Minibinder design against a Streptomyces ASCH domain-containing protein

The target is an ASCH domain-containing protein from Streptomyces, or possibly a single domain of it.

Target sequence: MKTPTLYAPDSIRGITIKQPWAACILHGDKRVENRPRPWTPGWHLLHAGAAIDRAALRDPLVARTVRGLQLPTRAVLGLVRITGSHTDTGEPCSPWAQTERIHLDLDDVHPLALPVPCDGQLGPWRVPLDVYERVLLQLPQHLHALLPEAAS

Starting binder: MSELEKLAEKMAEQLINYFENNKEEVGKDLTLDFIKEEIKEELDDVDEYPEDFFEQVSQILMKKFEDGSFEGAEELFELFKKGEDEKKKKKQ

Computed backbone of the complex, before any changes:
């Protein structure tokens, strides 16, 4: 007796990122995301997954970036745009870059005031329509013009 | 079911969703190493999980492929078997 899930347009996907790394993007200056493979550029909902990278909290850069912050999990926390991807050929492109990984280039980061609870998925995931609508309600109107319309 | 078994079931479901969302990217090298790399971002400290956890995820996934519970399951089952067989050959 399950109602079929309605989805946002496929041009916007979710990206699931462990805390504290999600907070480093939303509230710090982290602008690369480390992945095993490139992703298609476009707008993404930045989702904090259920898992936490506790070892990362021992890194001084991470610790000072997230000091005093709440680190919500299992929720969409913001909006981000993936503009491309690259690999480093010598020196790291960023103190956030990991060796031997694809670096997704991040721009246009917009934190939400309130987390939108939902479960994440591996890879770029299709966003449930109700989640997308809740996110749009928190975003300024000028961003609506840049994002795909939710069905009305 | 143990906590690890519940987590392994959840990871297998996440991989199914991944395959359904990204059908063009499910490749000819569907192996245990591929599974480990793809779920790394969902697991806390991947290297701390016992090796049999990832084999358990693989076994659950193969059962779901075998049961044909989703579109393309039979093709993915054969791809995974082929990938593991090629991996064994290279190791010898």
């Amino acid at each position: 007796m399950k109602t079929p899930t309605l989805y946002a347009p496929d041009s916007i996907r979710g990206i699931t990122i462990k805390q504290p790394w999600a907070a480093c993007i939303l509230h710090g200056d982290k602008r690369v995301e480390n992945r095993p493979r490139p992703w298609t550029p476009g707008w993404h909902l930045l989702h904090a997954g259920a898992a936490i990278d506790r070892a990362a909290l021992r890194d001084p850069l991470v610790a000072r970036t997230v000091r005093g912050l709440q680190l919500p999990t299992r929720a969409v926390l913001g909006l981000v745009r993936i503009t491309g991807s690259h690999t480093d050929t010598g020196e790291p492109c960023s103190p956030w870059a990991q060796t031997e990984r694809i670096h997704l280039d991040l721009d246009d980061v917009h934190p939400l005031a309130l987390p939108v609870p939902c479960d994440g998925q591996l890879g770029p995931w299709r966003v449930p329509l109700d989640v997308y609508e809740r996110v749009l309600l928190q975003l300024p109107q000028h961003l609506h013009a840049l994002l795909p319309e939710a069905a009305s | 079911m143990s906590e690890l078994e519940k987590l392994a079931e959840k990871m297998a479901e996440q991989l199914i969703n991944y395959f359904e969302n990204n059908k063009e990217e499910v490749g000819k090298d569907l192996t245990l190493d591929f599974i480990k790399e793809e779920i790394k971002e969902e697991l806390d400290d991947v290297d701390e999980y016992p090796e049999d956890f990832f084999e358990q995820v693989s076994q659950i996934l193969m059962k779901k492929f075998e049961d044909g519970s989703f579109e393309g399951a039979e093709e993915l089952f054969e791809l995974f078997k082929k990938g593991e067989d090629e991996k064994k050959k290279k190791k010898q």

All structures and effects on binding described here are computer predictions, not measurements.

Step 1 changes the binder's Tyr18 to Met in helix 1, along with Asn22 to Arg, Glu42 to Asp and Asp44 to Glu in the loops. The variant comes out behind the starting design in the prediction. Neither can be placed on the target with confidence, so contacts cannot explain the difference.

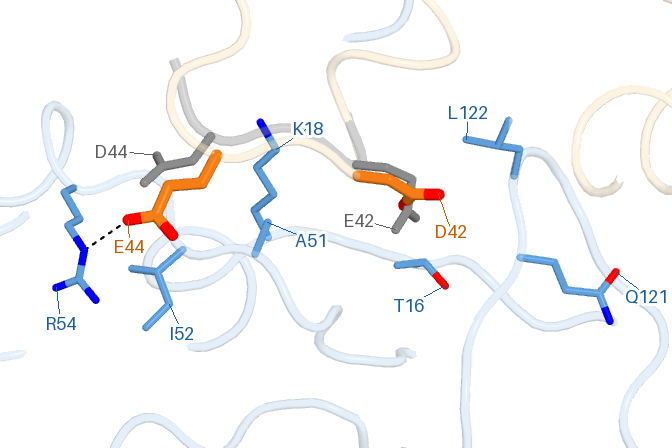
Binder mutations Glu42 to Asp and Asp44 to Glu, with old side chains in gray, new ones in orange and target residues, including Lys18, Arg54 and Leu122, in blue. These views use one predicted model apiece and draw its polar contacts as dashes; a bond that most other predictions lack is treated as absent in the text.

Step 2 returns to the start and makes Gln14 to Tyr, Leu15 to Trp and Tyr18 to Asp in helix 1, plus Glu42 to Leu. The calculation disfavors the set. The helix gains aromatic rings at positions 14 and 15 and trades the one at 18 for a charge, and no dependable binding mode emerges.

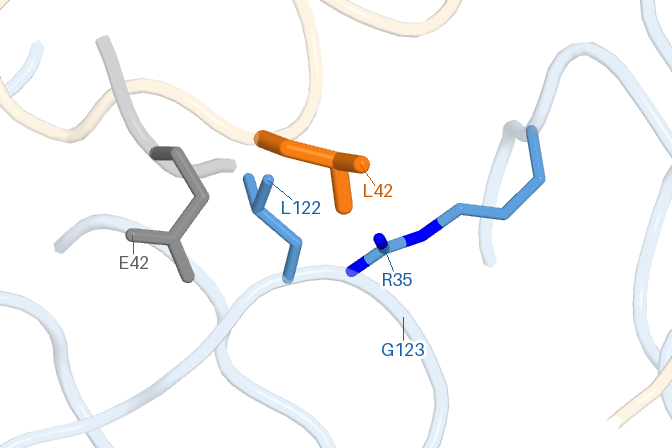
Binder mutation Glu42 to Leu, with target Arg35, Leu122 and Gly123.

In step 3, Asn17 to Leu and Tyr18 to Gln in helix 1 join Phe34 to Arg in helix 3, and the prediction puts the result behind the start. Polar side chains replace aromatic ones in both helices, but the binder's placement is too uncertain to say what this costs at an interface.

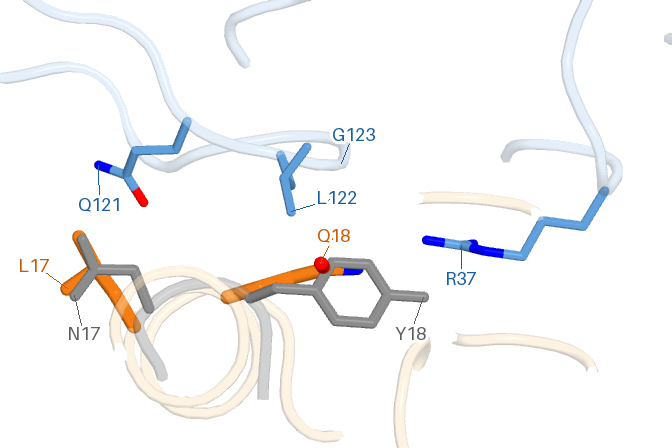
Binder mutations Tyr18 to Gln and Asn17 to Leu, with target Arg37, Gln121 and Leu122.

Step 4 alters only loop residues: Asn22 to Arg, Glu42 to Asn and Asp44 to Gln. Relative to the start, it is disfavored by the calculation. Each mutation makes this acidic binder less negative, yet it still finds no clear place on the target.

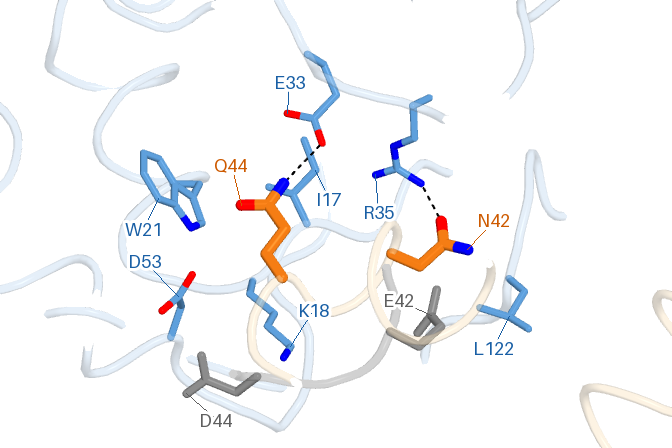
Binder mutations Glu42 to Asn and Asp44 to Gln, with target Lys18, Glu33 and Arg35.

Step 5 combines Leu15 to Val and Tyr18 to Phe in helix 1, Glu41 to Asn in helix 3 and Asp44 to Pro in the following loop. It comes out about level with the start in the prediction. The complex remains poorly defined, and the starting sequence is still the best design so far.

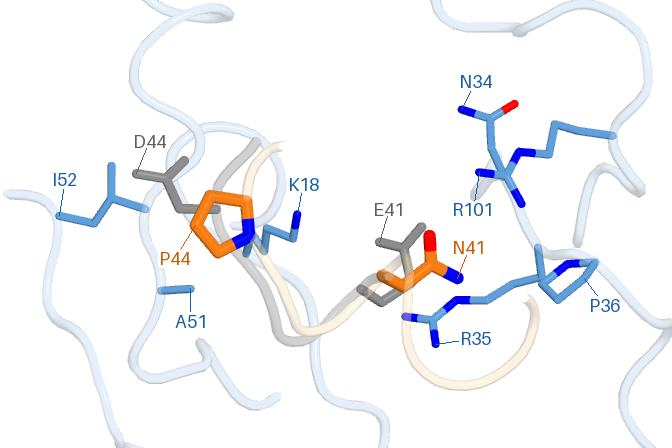
Binder mutations Glu41 to Asn and Asp44 to Pro, with target Lys18, Arg35 and Arg101.

Step 6 tries Tyr18 to Val, Ile39 to Trp and Glu42 to Gln, which together fall behind the start in the prediction. Helix 1 loses a ring and helix 3 gains a bulky one, with no trustworthy contacts to show whether either matters.

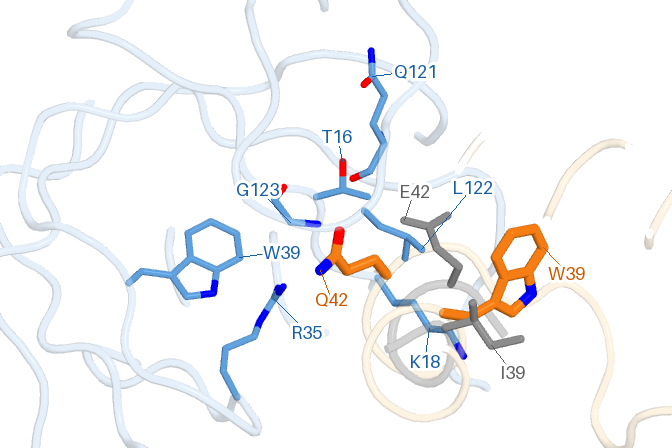
Binder mutations Glu42 to Gln and Ile39 to Trp, with target Lys18, Arg35 and Leu122.

Step 7 makes Glu41 to Tyr in helix 3 and Asp85 to Glu in helix 5. The pair comes out ahead of the start in the prediction, and the binder now has a well-defined position. Its Tyr41 hydrogen-bonds to target Glu33 and Arg35 and lies against target Arg35 and Pro36. Tyrosine suits such a site because its ring can cover proline and the nonpolar part of arginine while its hydroxyl reaches polar partners. Binder Glu85 makes no lasting contact, so Tyr41 is the likelier cause, though it is not tested alone. Both mutations are carried forward.

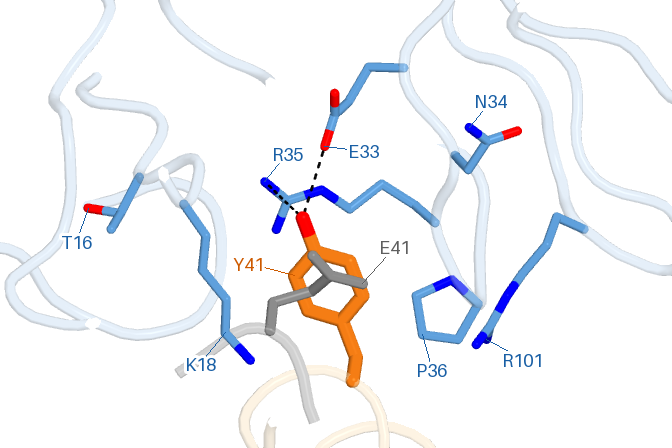
Binder mutation Glu41 to Tyr, with target Glu33, Arg35, Pro36 and Arg101.

Step 8 changes Tyr41 to Asn and Glu42 to Met, and lands far behind the best design so far in the prediction. Beforehand, binder Tyr41 covers target Arg35 and Pro36, while binder Glu42 rests on target Leu122 and hydrogen-bonds through its backbone to target Lys18. Afterwards the binder has no reliable placement. Loss of the ring is a plausible reason, although the methionine may contribute.

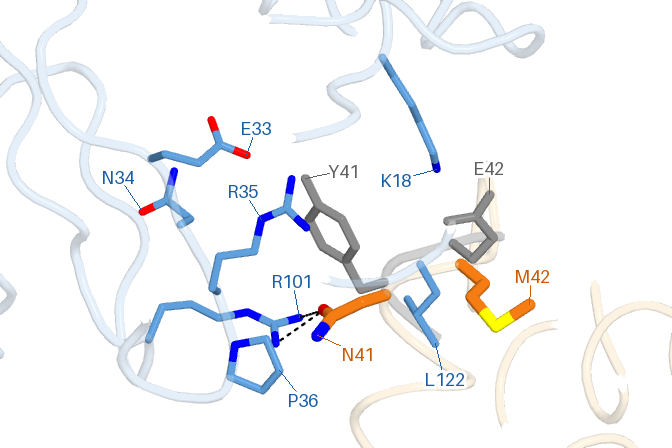
Binder mutations Tyr41 to Asn and Glu42 to Met, with target Lys18, Arg35, Pro36 and Leu122.

Step 9 brings Asn21 to Asp in helix 1, with Glu42 to Ser and Leu43 to Pro in the loop after helix 3. The calculation favors this set, and it is kept. Where binder Leu43 only grazes target Lys18, Pro43 nestles against target Thr16, Gly120 and Gln121 and forms a main-chain hydrogen bond with the backbone of target Ala50. Proline restricts the backbone and may hold the loop in a shape that fits here.

The accompanying mutations give up some contact. Binder Ser42 only brushes target Leu122 and lacks the backbone bond to target Lys18, while binder Asp21 keeps contact with target Arg13 and Arg126 but loses a hydrogen bond to target Gln121. Nearby, the salt bridge to target Lys18 passes from binder Asp44 to Asp45, and target Arg101 gains a hydrogen bond from binder Tyr41 and a like-charged neighbor in binder Lys40. The gain cannot be assigned to any one mutation.

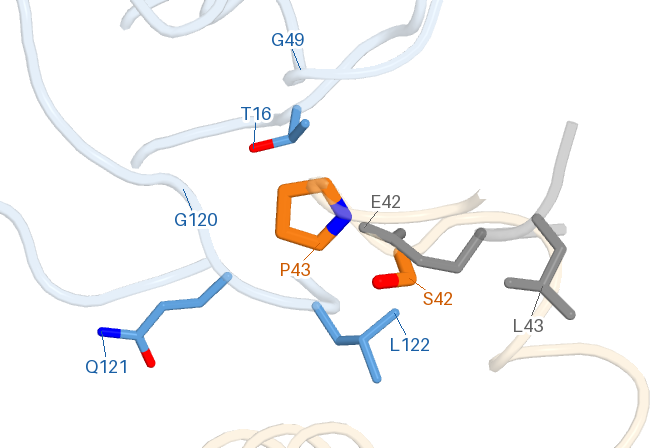
Binder mutations Leu43 to Pro and Glu42 to Ser, with target Thr16, Gly120, Gln121 and Leu122.

In step 10, Phe34 to Thr, Pro43 to Asp and Asp44 to Leu leave the prediction essentially unchanged and are not adopted. Binder Thr34 loses the ring's contact with target Arg37. Binder Asp43 leaves the proline's site to lie against target Gly49 and Ala50, hydrogen-bonding to the backbone of target Ala50 and Ala51. Binder Leu44, replacing an aspartate that scarcely reaches target Ala50, joins binder Ile39 against target Leu122. Gains may offset losses, which suggests that the loop can fit in more than one way.

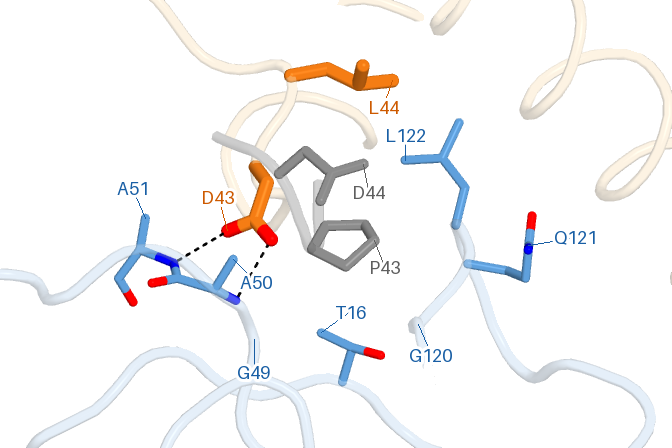
Binder mutations Pro43 to Asp and Asp44 to Leu, with target Gly49, Ala50, Ala51 and Leu122.

Step 11 makes Tyr41 to Glu and Pro43 to Leu, a pair disfavored by the calculation. Binder Glu41 forms a salt bridge with target Arg101, but gives up the ring's packing along target Asn34, Arg35 and Pro36 and sits near the negative target Glu33. Binder Leu43 trades the proline's contacts for a backbone hydrogen bond to target Lys18. That lysine also gains a backbone bond from binder Lys40 and loses its salt bridge with binder Asp45. Binder Asp44 reaches target Ala51 and Ile52, and binder Lys40 no longer crowds target Arg101, but these gains apparently do not repay the lost packing.

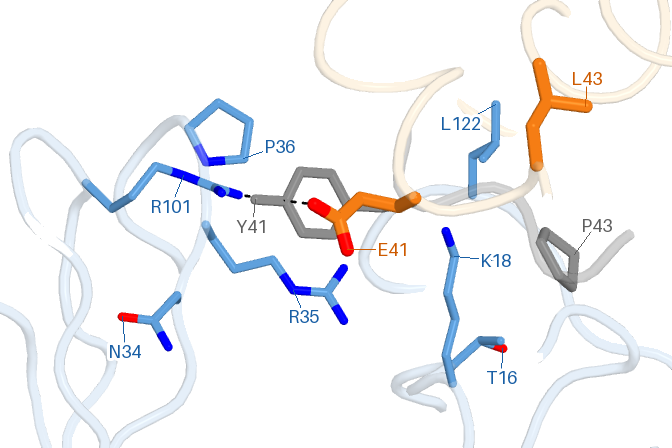
Binder mutations Tyr41 to Glu and Pro43 to Leu, with target Thr16, Lys18, Arg35 and Arg101.

Step 12 pairs Tyr18 to Asn with Glu37 to Tyr, and the variant comes out far behind in the prediction. In the best design so far, binder Tyr18 lies over target Leu122 and Gly123, while binder Glu37, in helix 3, touches target Pro36 and forms a salt bridge with target Arg101. With both replaced, the binding mode becomes uncertain. The lost ring, the lost charge pair or both could be responsible.

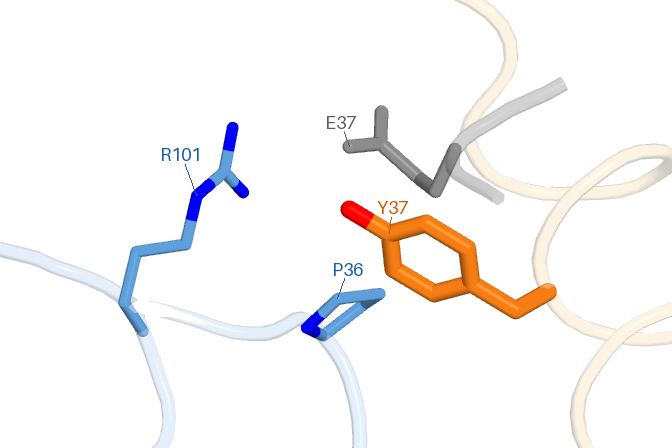
Binder mutation Glu37 to Tyr, with target Pro36 and Arg101.

Step 13 is a single loop mutation, Glu48 to Gly. It is favored by the calculation and joins the best design so far. Neither residue keeps in contact with the target, although binder Ser42 gains a backbone hydrogen bond to target Lys18 as binder Asp45 loses its salt bridge there. Direct contacts do not explain the result, but glycine's flexibility may let the loop settle differently.

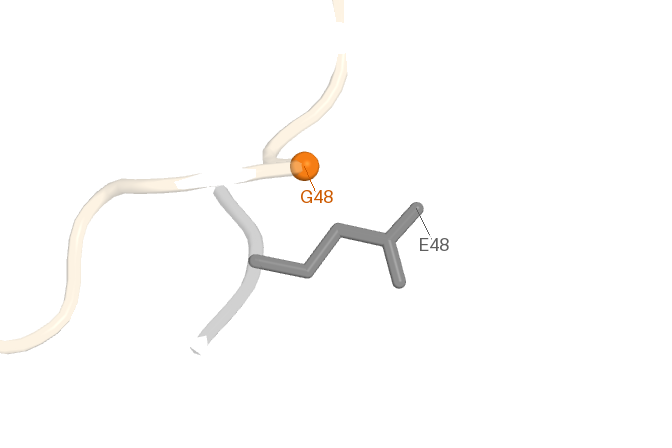
Binder mutation Glu48 to Gly, with no target residue near enough to be drawn.

Step 14 applies Tyr41 to Glu and Pro43 to Leu again, now with Gly48 present. The calculation strongly disfavors them. Binder Glu41 touches target Arg35 and again lies near target Glu33, this time with no salt bridge to target Arg101. Binder Leu43 once more swaps the proline's contacts for a backbone bond to target Lys18, and binder Ser42 loses its own bond to that lysine. Binder Asp44 picks up target Ala51 and Ile52 as before. The missing salt bridge and serine bond may be why the drop is larger than in step 11.

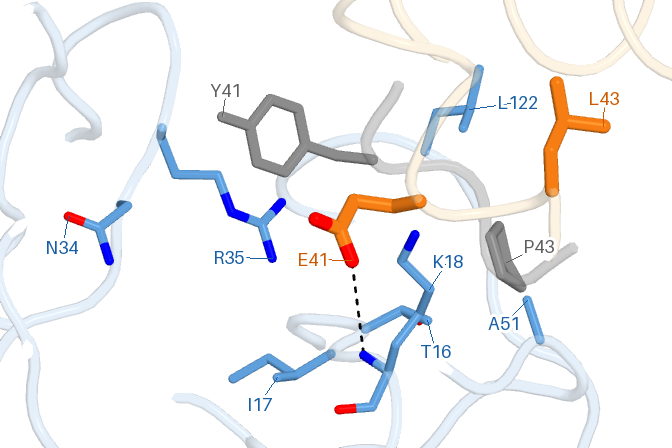
Binder mutations Tyr41 to Glu and Pro43 to Leu, with target Lys18, Asn34, Arg35 and Ala51.

Step 15 reworks helix 3 with Phe34 to Glu, Glu37 to Trp, Glu38 to Gln and Lys40 to Thr. The prediction places it far behind the best design so far. Some changes look helpful: binder Glu34 replaces ring packing on target Arg37 with a salt bridge, and binder Thr40 removes a positive charge beside target Arg101. Binder Trp37 and Gln38 still meet target Pro36. However, the salt bridge from position 37 to target Arg101 disappears, as do the hydrogen bonds from binder Asp21 to target Arg126 and from binder Ser42 to target Lys18. Step 12 also puts an aromatic residue at position 37, which hints that the acid matters, although neither step isolates it.

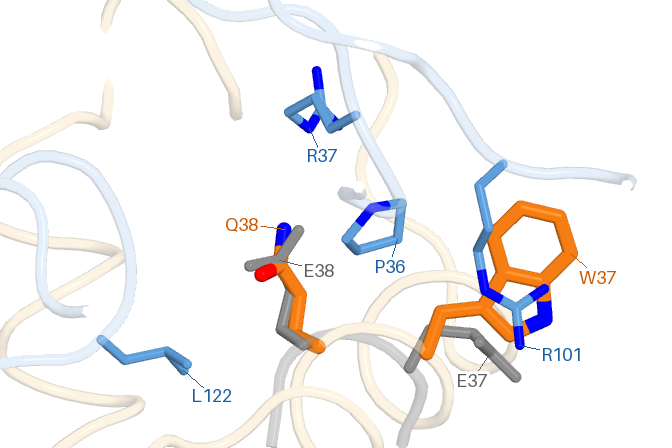
Binder mutations Glu38 to Gln and Glu37 to Trp, with target Pro36, Arg37 and Arg101.

Step 16 makes Glu13 to Gln and Asn17 to Gln in helix 1, Glu25 to Asp in helix 2 and Gly83 to Asn in helix 5. The set comes out ahead in the prediction and is kept. Binder positions 13 and 83 have no persistent contact before or after, and position 25 only skims target Arg37 and Thr40 either way. Binder Gln17 hardly reaches target Gln121, where the asparagine both packs and hydrogen-bonds. The contacts do not account for the improvement.

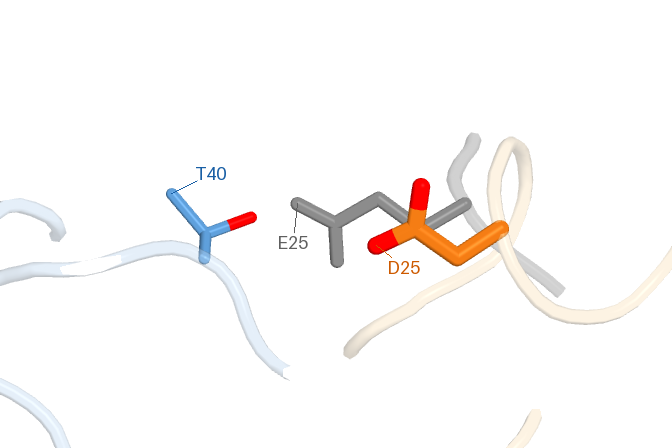
Binder mutation Glu25 to Asp, with target Thr40.

The step 16 design is the best overall, far ahead of the start in the prediction and with a confidently modelled interface. It carries Glu13 to Gln, Asn17 to Gln, Asn21 to Asp, Glu25 to Asp, Glu41 to Tyr, Glu42 to Ser, Leu43 to Pro, Glu48 to Gly, Gly83 to Asn and Asp85 to Glu.

Final binder: MSELEKLAEKMAQQLIQYFEDNKEDVGKDLTLDFIKEEIKYSPDDVDGYPEDFFEQVSQILMKKFEDGSFEGAEELFELFKKNEEEKKKKKQ

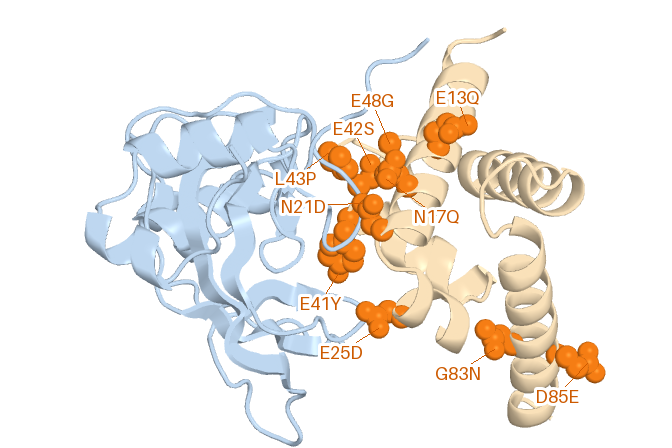
The whole final complex, with the target in pale blue, the binder in pale orange and side chains that differ from the start as orange spheres.

Against this target, the predictions favor an interface built around helix 3 and the loop after it. They favor tyrosine at binder position 41, where it lies along target Asn34, Arg35 and Pro36 and hydrogen-bonds to target Arg101, and an acid at position 37 to pair with the same arginine. Binder Glu38 adds packing on target Pro36, while binder Phe34 and Asp29 meet target Arg37 with a ring and an opposite charge. In the loop, the favored designs have proline at 43, against target Thr16, Gly120 and Gln121, though a variant with aspartate there does about as well. Glycine at 48 is the only preference shown by a mutation made alone.

On the helix 1 side, the favored designs cover target Leu122 with binder Gln14, Leu15 and the ring of Tyr18. Short polar side chains at binder positions 21 and 22 engage target Arg13 and the backbone of target Pro124 and Arg126. The predictions disfavor variants that replace binder Tyr41 with a smaller polar residue, including an acid near target Glu33, as well as those that return leucine to 43, remove the ring at 18 or swap the acid at 37 for a bulky aromatic residue. Each of these cautions is inferred from mutations made in combination.